Interviewer: The target is an acyl carrier protein from Burkholderiales, and the site spans helices and neighbouring loops. The binder is an antibody Fv.

Target sequence: MSNKERYDQVFEKCFSVQPGVLDEKFVYNCIPAWDSVGHMGLIAALEEEFDIMMDTEDIIEFGSYTVGIEKLKKYGVDISA

Starting design: VH: QVQLVQSGAEVKKPGSSVKVSCKASGGSFRIVPTSWVRQAPGQGLEWMGWIFLRLGETNYAQKFQGRVIITADESSNTAYMELNSLKSEDTAVYYCAKAVREEVETGGYYQYESAIIWGQGTMVTVSS VL: DIVLTQTPLSLPVSLGDQASISCRSSQSVDISKPFDEFHWYLQKPGQSPKLLIYKISNRYSGVPDRFSGSGSGTDFTLKISRVEAEDLGVYFCSQIYGLPAETFGAGTKLELK

This is the structural model for those sequences.
């Protein structure tokens, strides 16, 4: 699977959403499931999927689906390709 | 359902220490912080600090810095708050609190709603 | 240092009245940012605080629809459309901003005239 497919699957599984909702409008708290608890679950799942460990500032600043794509570049994960 | 169960009431002398436990019956212990909040009789809620194992951090309110130690035992899902050098002004009910994920019944799938749940409180009385 | 200023501190009512409680923060709330949260709690005598409204305007499970929360930026309001006896108690607003701190308002005691 591509990195984008892997990234999208993590979001779909964590939040029980369809692929079509994953765009620039999919942000923290846009659904009830993406609150502080859901957020840490998402981070943990992404860390496991890509074998990375995000630092605290990146976790706090991970405010949307698209911001997460930018954050993962720091860890050597290129989603857009 | 996740519950937070705290240790029993304590009566202490000034200058001593108290250690209150808070056991979570489930939930994600490592990736969700546990907070400690106290309430003196007739007073409001006062945040003391939290422990957040995933981040390796324990943060304390400035008022309690140097007197409070918050720890956790991940294997037993138990957080602890120790307050040292007790004064009569430390007489209060001490609460633990944490966000938890509430599951809706659906064959292993989650409809999430996070709640913030509180322990039952632990009365600590400091008197000479 | 975040300060939450609740007004009024005491709110005497008759049953059936509308009630409105205000909370003003020294730090703007943006619930689209992780760990930037604003909630309301009700504490009845002898009980732990109970979550009432989360993320500014969402009623927690089991909370009657006579409760509503609103606001943005630094100004937030809790309203009760028709006060019932079970609504009496102390209401606290609460804010989380970033990871180091949680802050509570001083509380508003809703009580009978």
């Amino acid at each position: 699977m591509s990195n984008k497919e892997r990234y999208d699957q993590v979001f779909e599984k964590c939040f029980s959403v369809q692929p079509g909702v994953l765009d620039e409008k999919f942000v923290y708290n846009c659904i009830p499931a993406w609150d502080s608890v859901g957020h840490m679950g998402l981070i943990a799942a992404l860390e496991e999927e890509f074998d990375i460990m995000m630092d605290t500032e990146d976790i706090i600043e991970f405010g949307s689906y698209t911001v997460g794509i930018e954050k993962l570049k720091k860890y050597g994960v290129d989603i857009s390709a | 359902q996740v519950q937070l169960v705290q240790s029993g009431a304590e009566v202490k002398k000034p200058g001593s220490s108290v250690k209150v436990s808070c056991k979570a019956s489930g939930g994600s212990f490592r990736i969700v912080p546990t907070s400690w909040v106290r309430q003196a009789p007739g007073q409001g809620l006062e945040w003391m600090g939290w422990i957040f194992l995933r981040l390796g951090e324990t943060n304390y309110a400035q008022k309690f810095q140097g007197r409070v130690i918050i720890t956790a035992d991940e294997s037993s899902n138990t957080a602890y708050m120790e307050l040292n050098s007790l004064k009569s002004e430390d007489t209060a009910v001490y609460y633990c609190a944490k966000a938890v994920r509430e599951e809706v019944e659906t064959g292993g799938y989650y409809q999430y709603e996070s709640a913030i749940i509180w322990g039952q409180g632990t009365m600590v009385t400091v008197s000479s | 240092d975040i300060v939450l200023t609740q007004t009024p501190l005491s709110l005497p009512v008759s049953l059936g009245d509308q009630a409105s409680i205000s909370c003003r923060s020294s730090q703007s709330v943006d619930i689209s940012k992780p760990f930037d949260e604003f909630h309301w709690y009700l504490q009845k005598p002898g009980q732990s605080p109970k979550l009432l409204i989360y993320k500014i305007s969402n009623r927690y499970s089991g909370v009657p629809d006579r409760f509503s929360g609103s606001g943005s930026g630094t100004d937030f309001t809790l309203k009760i459309s028709r006060v019932e006896a079970e609504d009496l108690g102390v209401y606290f607003c609460s804010q989380i901003y970033g990871l180091p701190a949680e802050t509570f308002g001083a509380g508003t005691k809703l009580e009978l005239k």

How do they meet?

Designer: All structures, and all verdicts on binding, are computed rather than measured. H: and L: mark the binder's heavy and light chains, each numbered sequentially; unprefixed residues are the target's. The heavy chain covers V37 and M40 and makes polar contacts with D35 and E47, while CDR-L1 lies against Y28, N29, S36 and H39. Each trial edits the best design so far, the parent.

Interviewer: What does L:F35→S + L:K55→G do to complex formation?

Designer: It is predicted to be strongly disfavoured, so the parent stays. In CDR-L1, the L:F35 ring rests on S36, H39 and M40, whereas serine only grazes I60. Glycine in CDR-L2 gives up lysine's hydrogen bond and packing with N29. Either loss could matter.

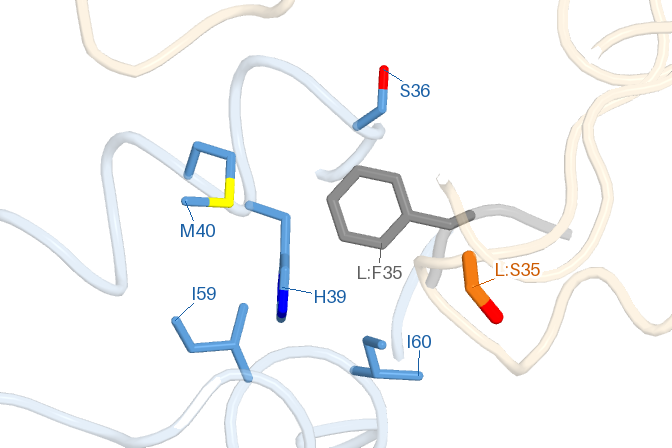
L:F35→S beside S36, H39, M40, I59 and I60, with the old side chain gray, the new one orange and target residues blue. Dashes in these pictures mark polar contacts in a single prediction; a bond that most other predictions lack is treated as absent in the text.

Interviewer: What would you expect from H:F52→L + H:V100→S + L:S32→Q?

Designer: Probably weaker binding, so we keep the parent. Leucine loses the contact H:F52 makes with M40 from CDR-H2, and position H:100 skims V37 either way. L:Q32 gains V27, but that may not repay the lost aromatic packing.

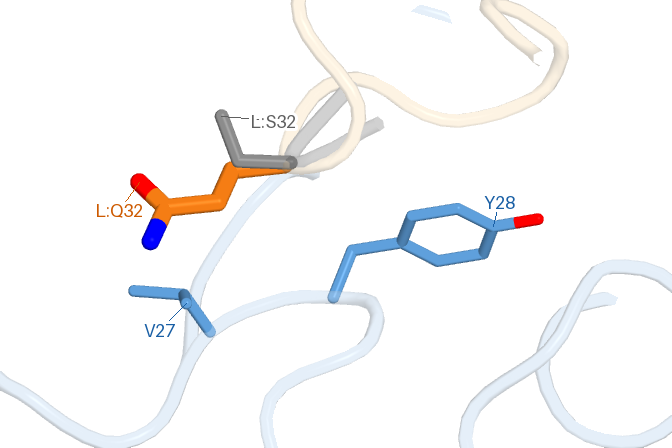
L:S32→Q beside V27 and Y28.

Interviewer: Would I regret ordering H:R101→Y + L:E37→K?

Designer: Probably; predicted binding gets far worse, and both are dropped. In the parent, H:R101 in CDR-H3 leans on V37 and L:E37 hydrogen-bonds to S36. The variant cannot be placed reliably on the target, so its contacts are unknown.

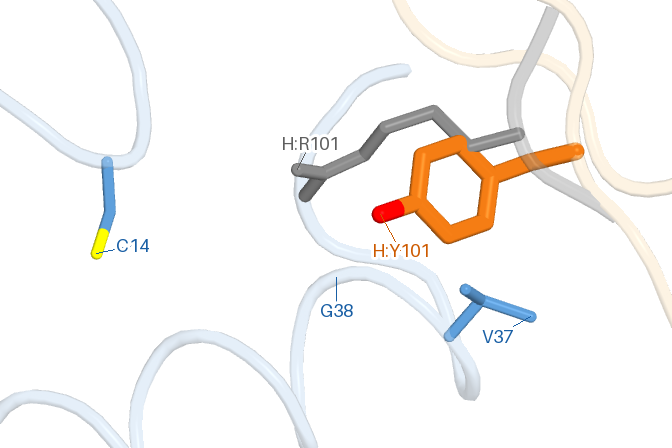
H:R101→Y with C14, V37 and G38.

Interviewer: Does H:F52→I + L:K33→H enhance binding?

Designer: No, it reduces modelled binding, and the parent stands. Histidine at L:33 remains marginal, while isoleucine, like leucine, loses M40. Contacts gained with T56 and Y28 don't rescue the design, suggesting that M40 favors the longer reach of a ring.

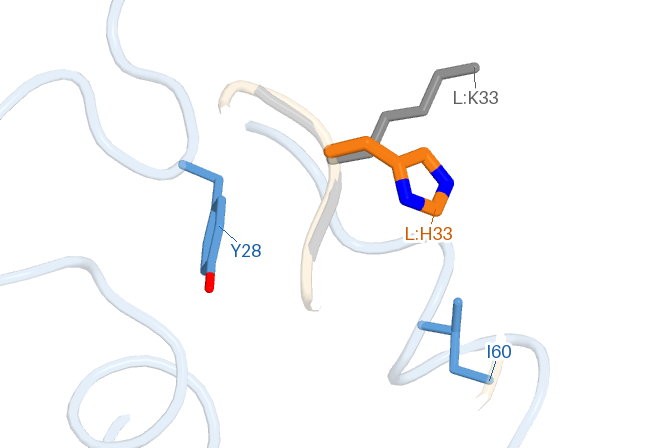
L:K33→H beside Y28 and I60.

Interviewer: How would affinity compare with H:L55→Y + L:L99→P?

Designer: It is predicted to be roughly unchanged, so neither is kept. In CDR-H2, tyrosine trades T56 for M40, E47, M53 and I59, and hydrogen-bonds to E47. But proline in CDR-L3 loosens contact with I60, H:V32 loses V37, and H:R54 loses its bond to the M54 backbone. Gains and losses may cancel.

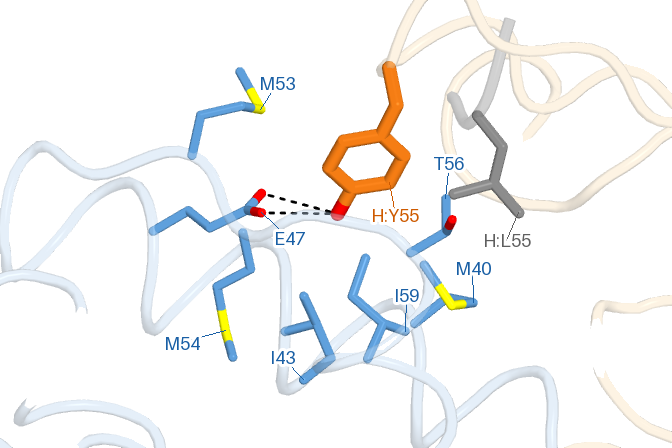
H:L55→Y among M40, E47, M53, T56 and I59.

Interviewer: Rate L:K33→P + L:E37→Q for affinity.

Designer: Strongly negative in the prediction; the parent stays. Glutamine hydrogen-bonds to Y28 instead of S36, and proline hardly meets the target. N29 loses both its bond to the L:I31 backbone and its packing with L:K55, perhaps because CDR-L1 changes shape.

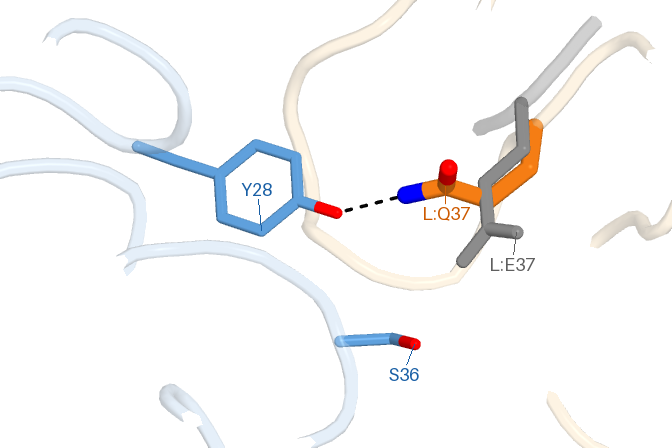
L:E37→Q beside Y28 and S36.

Interviewer: Predict the effect of H:R54→S + L:L99→Q on complex formation.

Designer: It is predicted to be heavily disfavoured, and both are discarded. Serine cannot reproduce arginine's salt bridge to E47, and glutamine puts a polar group where leucine meets the hydrophobic I60. These are only plausible causes, since no dependable arrangement of the complex emerges.

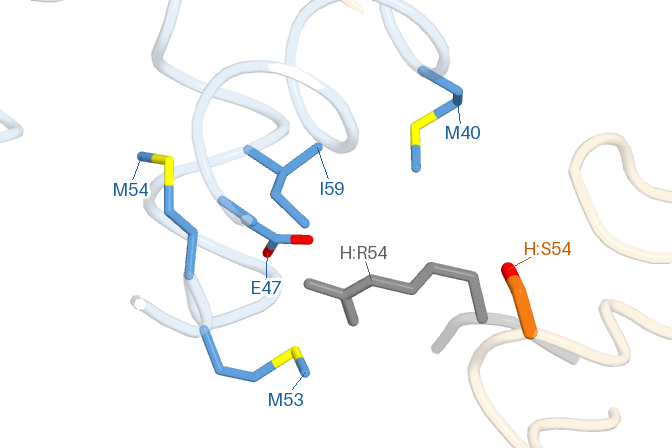
H:R54→S laid onto the parent's pose, with M40, E47, M53, M54 and I59.

Interviewer: What should H:T106→S + H:Y110→S do to binding strength?

Designer: Next to nothing is expected, and the parent remains. Neither CDR-H3 position holds a lasting contact before or after, which may be why even removing a ring is tolerated.

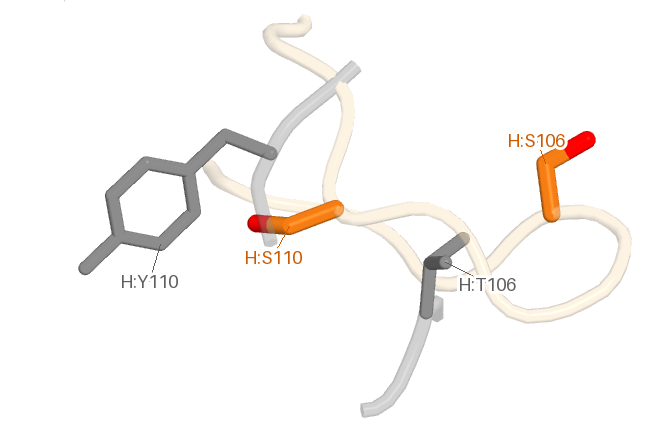
H:T106→S + H:Y110→S, with no target residue near enough to draw.

Interviewer: Is H:A99→H + H:R101→Q an order I'd regret?

Designer: No, predicted binding improves, and this becomes the parent. Glutamine keeps the V37 contact, adds packing against D35, and hydrogen-bonds to D35 and the A33 backbone. Its amide seems well suited to this polar loop. Position H:99 still only brushes S36 and V37, though the two edits' effects can't be separated.

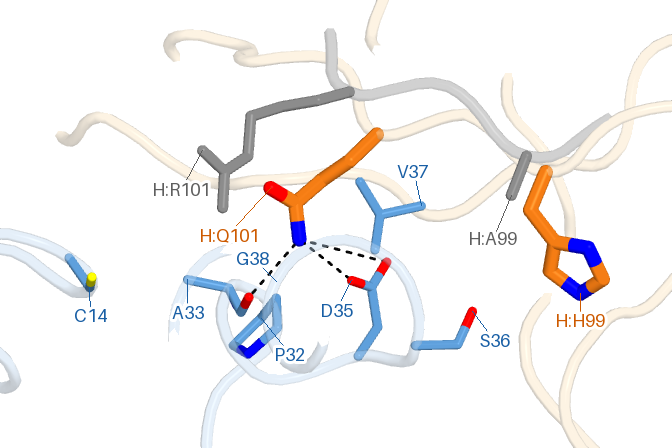
H:A99→H + H:R101→Q near A33, D35, S36 and V37.

Interviewer: Does H:L55→V + H:H99→K enhance binding?

Designer: No, computed binding falls, so neither carries forward. Lysine gains a hydrogen bond to S36 and contact with V37, but the shorter valine withdraws from T56. That loss, or the cost of partly burying a charge, may outweigh the gains.

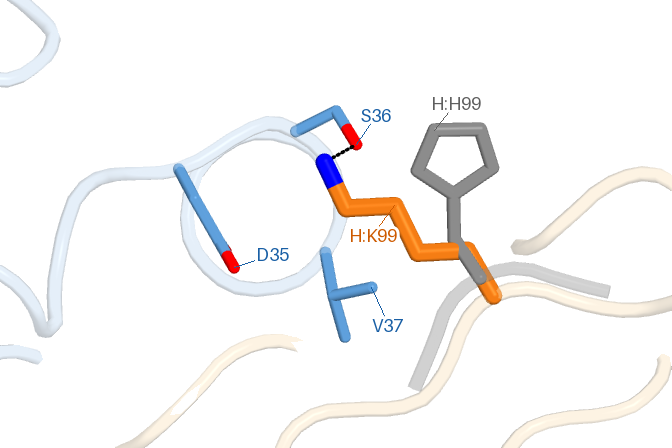
H:H99→K beside D35, S36 and V37.

Interviewer: Imagine the parent with only H:E57→D + H:Y112→R. How does it compare?

Designer: Its predicted affinity is comparable, and the parent stays. Aspartate loses a faint contact with T56. In CDR-H3, arginine rests on A33 as tyrosine does and adds a hydrogen bond to the C14 backbone, without evident net benefit.

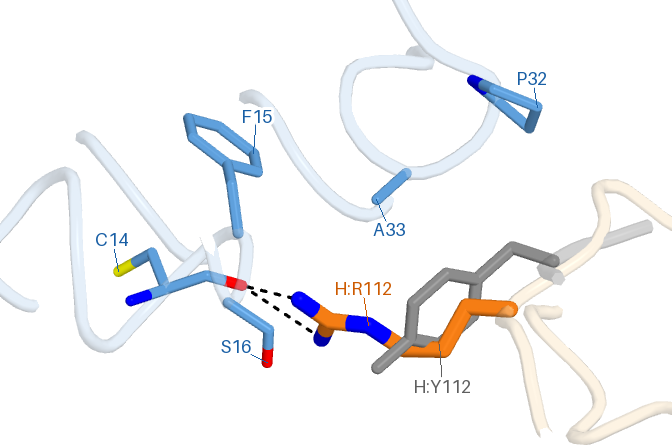
H:Y112→R near C14, P32 and A33.

Interviewer: Is H:R54→K + H:Y112→L + L:S32→M positive, negative or null for affinity?

Designer: Positive, by prediction, and all three enter the parent. Lysine keeps the E47 salt bridge while giving up M40 and the M54 backbone, and leucine still covers A33. Methionine settles against N29, where serine only skims Y28. Elsewhere, H:E57 bonds to T56 and L:P34 gains packing with I60 and G63. No single edit can take the credit.

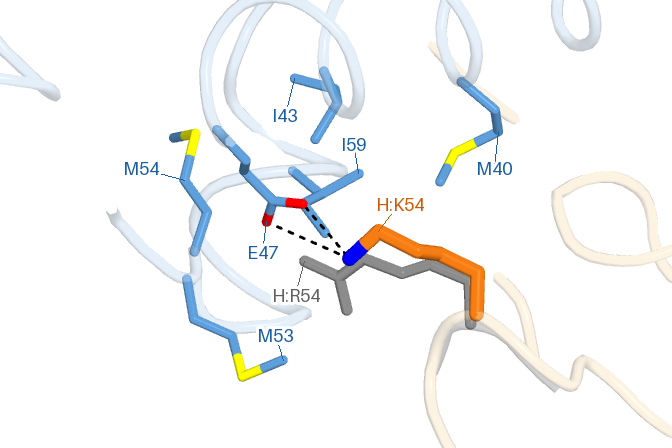
H:R54→K near M40, E47 and M54.

Interviewer: How does complex formation respond to H:I31→V + H:L112→G + L:I31→P?

Designer: It is predicted to be much less favourable, so the parent holds. Valine in CDR-H1 scarcely reaches M40, and glycine abandons A33. Proline preserves the backbone bond to N29, but L:P34 loses G63 and L:F35 loses H39. Thinner packing on both chains is a likely explanation.

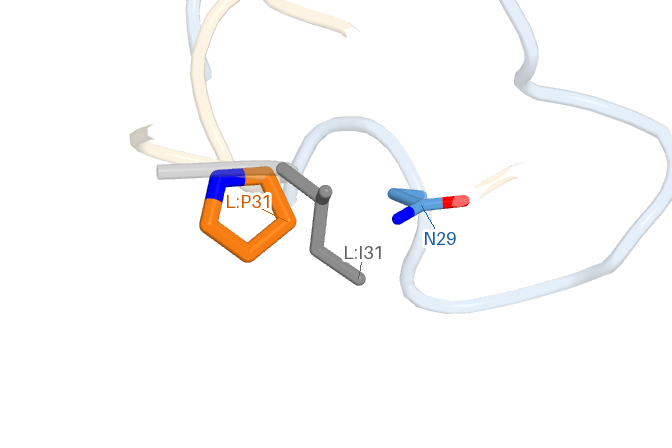
L:I31→P beside N29.

Interviewer: What do you expect of H:F52→L + L:A101→P?

Designer: Much weaker binding is expected, and the pair is set aside. Leucine again loses M40, while L:101 in CDR-L3 has no stable contact either way. L:I31 and L:M32 also let go of N29. All three variants lacking H:F52 fare worse, which implicates the ring, though each has other edits.

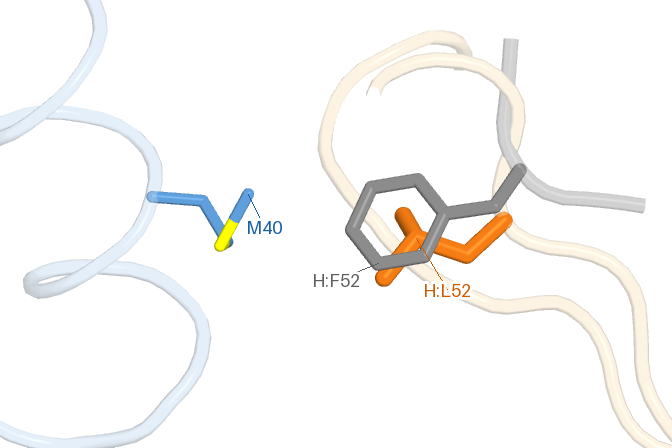
H:F52→L beside M40.

Interviewer: Would I regret L:P34→L + L:E37→H?

Designer: Probably; modelled binding is far worse, and we keep the parent. Leucine retains Y28, H39 and I60 but swaps G63 for S36. Histidine bonds to S36, which glutamate now only grazes. Meanwhile L:F35 loses H39, H:E57 its bond to T56, and H:Q101 its packing with D35. Proline's rigidity may help seat the loop.

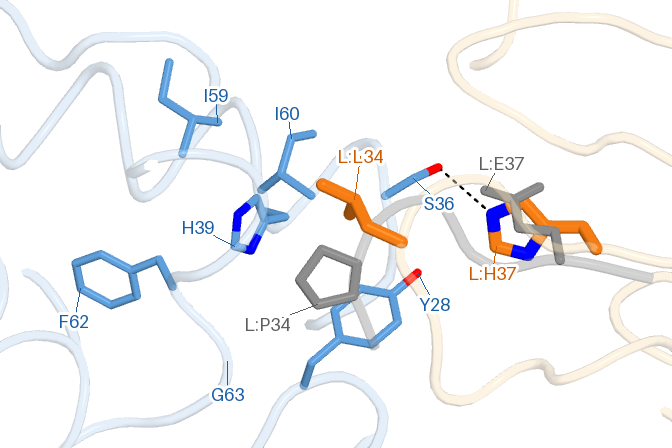
L:P34→L + L:E37→H among Y28, S36, H39, I60 and G63.

Interviewer: Does L:P100→G + L:A101→P enhance binding?

Designer: Yes, it is predicted to, and this is the new parent. Neither CDR-L3 position steadily touches the target before or after, though L:F35 gains I59. The contacts explain little; moving the proline along by one residue may reshape the loop.

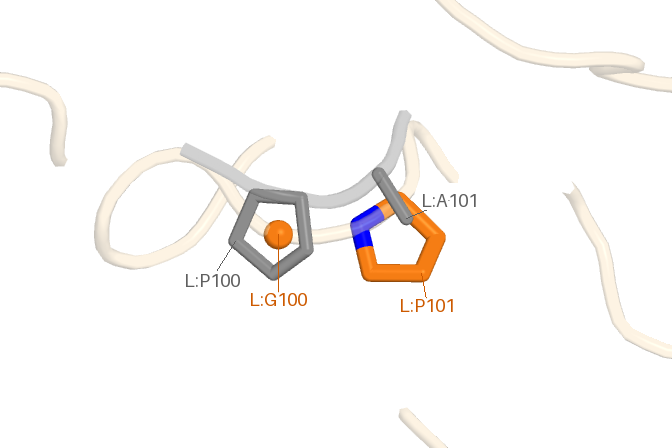
L:P100→G + L:A101→P, with no target residue near enough to draw.

Interviewer: How would a version with H:Q101→M + H:L112→Y + L:P34→I compare?

Designer: Its predicted affinity is far lower, so the parent stays. Methionine touches A33 and V37 but cannot make glutamine's hydrogen bonds, while tyrosine keeps A33. Isoleucine exchanges G63 for F62, and L:F35 loses H39 and I59. Lost polar bonds and a shifted CDR-L1 could both contribute.

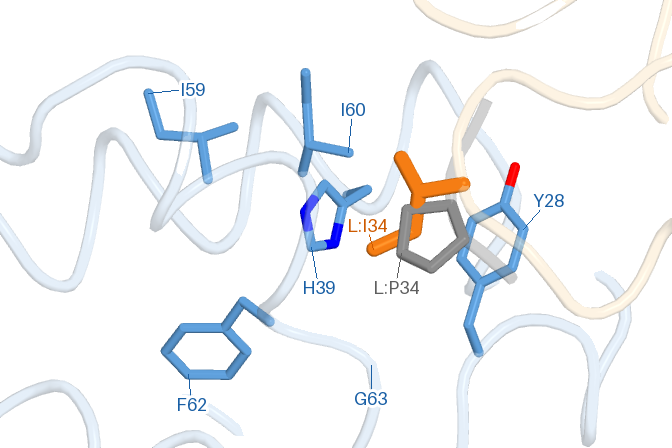
L:P34→I among Y28, H39, I60, F62 and G63.

Interviewer: How do you rate H:K54→Y + H:S114→H for affinity?

Designer: Null, according to the prediction, and neither is adopted. Tyrosine replaces the E47 salt bridge with a hydrogen bond and lies against M40, A44 and E47, which may compensate. Histidine keeps serine's bond to D35 and adds packing there, while L:F35 loses I59.

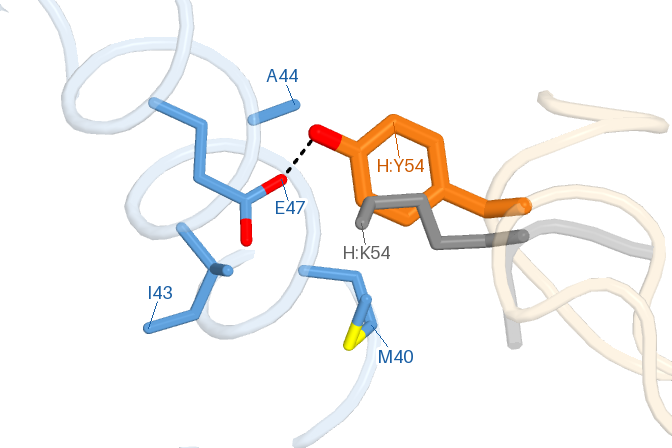
H:K54→Y beside M40, I43, A44 and E47.

Interviewer: Which design is best overall?

Designer: The one carrying H:R54→K + H:A99→H + H:R101→Q + H:Y112→L + L:S32→M + L:P100→G + L:A101→P. It is predicted to bind far better than the start, with a confidently modelled interface.

Its sequence: VH: QVQLVQSGAEVKKPGSSVKVSCKASGGSFRIVPTSWVRQAPGQGLEWMGWIFLKLGETNYAQKFQGRVIITADESSNTAYMELNSLKSEDTAVYYCAKHVQEEVETGGYYQLESAIIWGQGTMVTVSS VL: DIVLTQTPLSLPVSLGDQASISCRSSQSVDIMKPFDEFHWYLQKPGQSPKLLIYKISNRYSGVPDRFSGSGSGTDFTLKISRVEAEDLGVYFCSQIYGLGPETFGAGTKLELK

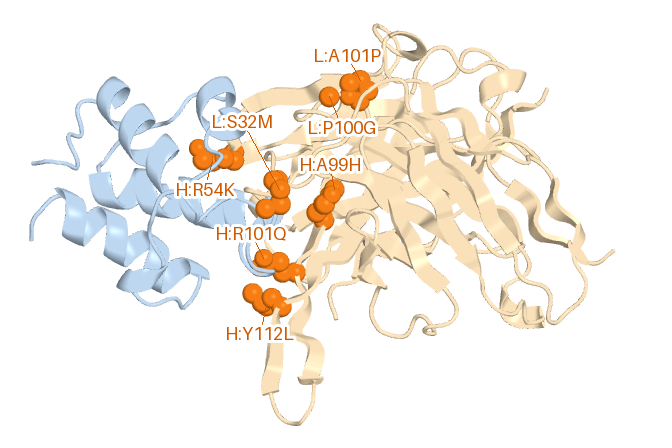
The final complex, with the target pale blue, the binder pale orange and side chains that differ from the start as orange spheres.

Interviewer: What does this target want from a binder?

Designer: The predictions favor hydrophobic cover on its helices: H:I31 and an aromatic H:F52 on M40, H:V32 on V37, L:L99 on I60, and the rigid L:P34 with the aromatic L:F35 across H39 and I60. Around that, they favor polar partners: an amide at H:101 and a hydrogen-bonding side chain at H:114 for D35, and L:K55 and the L:I31 backbone for N29. For E47, H:54 can be either positively charged or a tyrosine that bonds and packs. Sizeable side chains at H:112 and L:32 cover A33 and N29.

Because the edits come in groups, each preference is an inference. Still, the predictions argue against shrinking the rings on M40, replacing L:P34 or L:E37, and removing the hydrogen bonds of H:Q101. They also suggest that extra contacts count for little when established ones are lost elsewhere.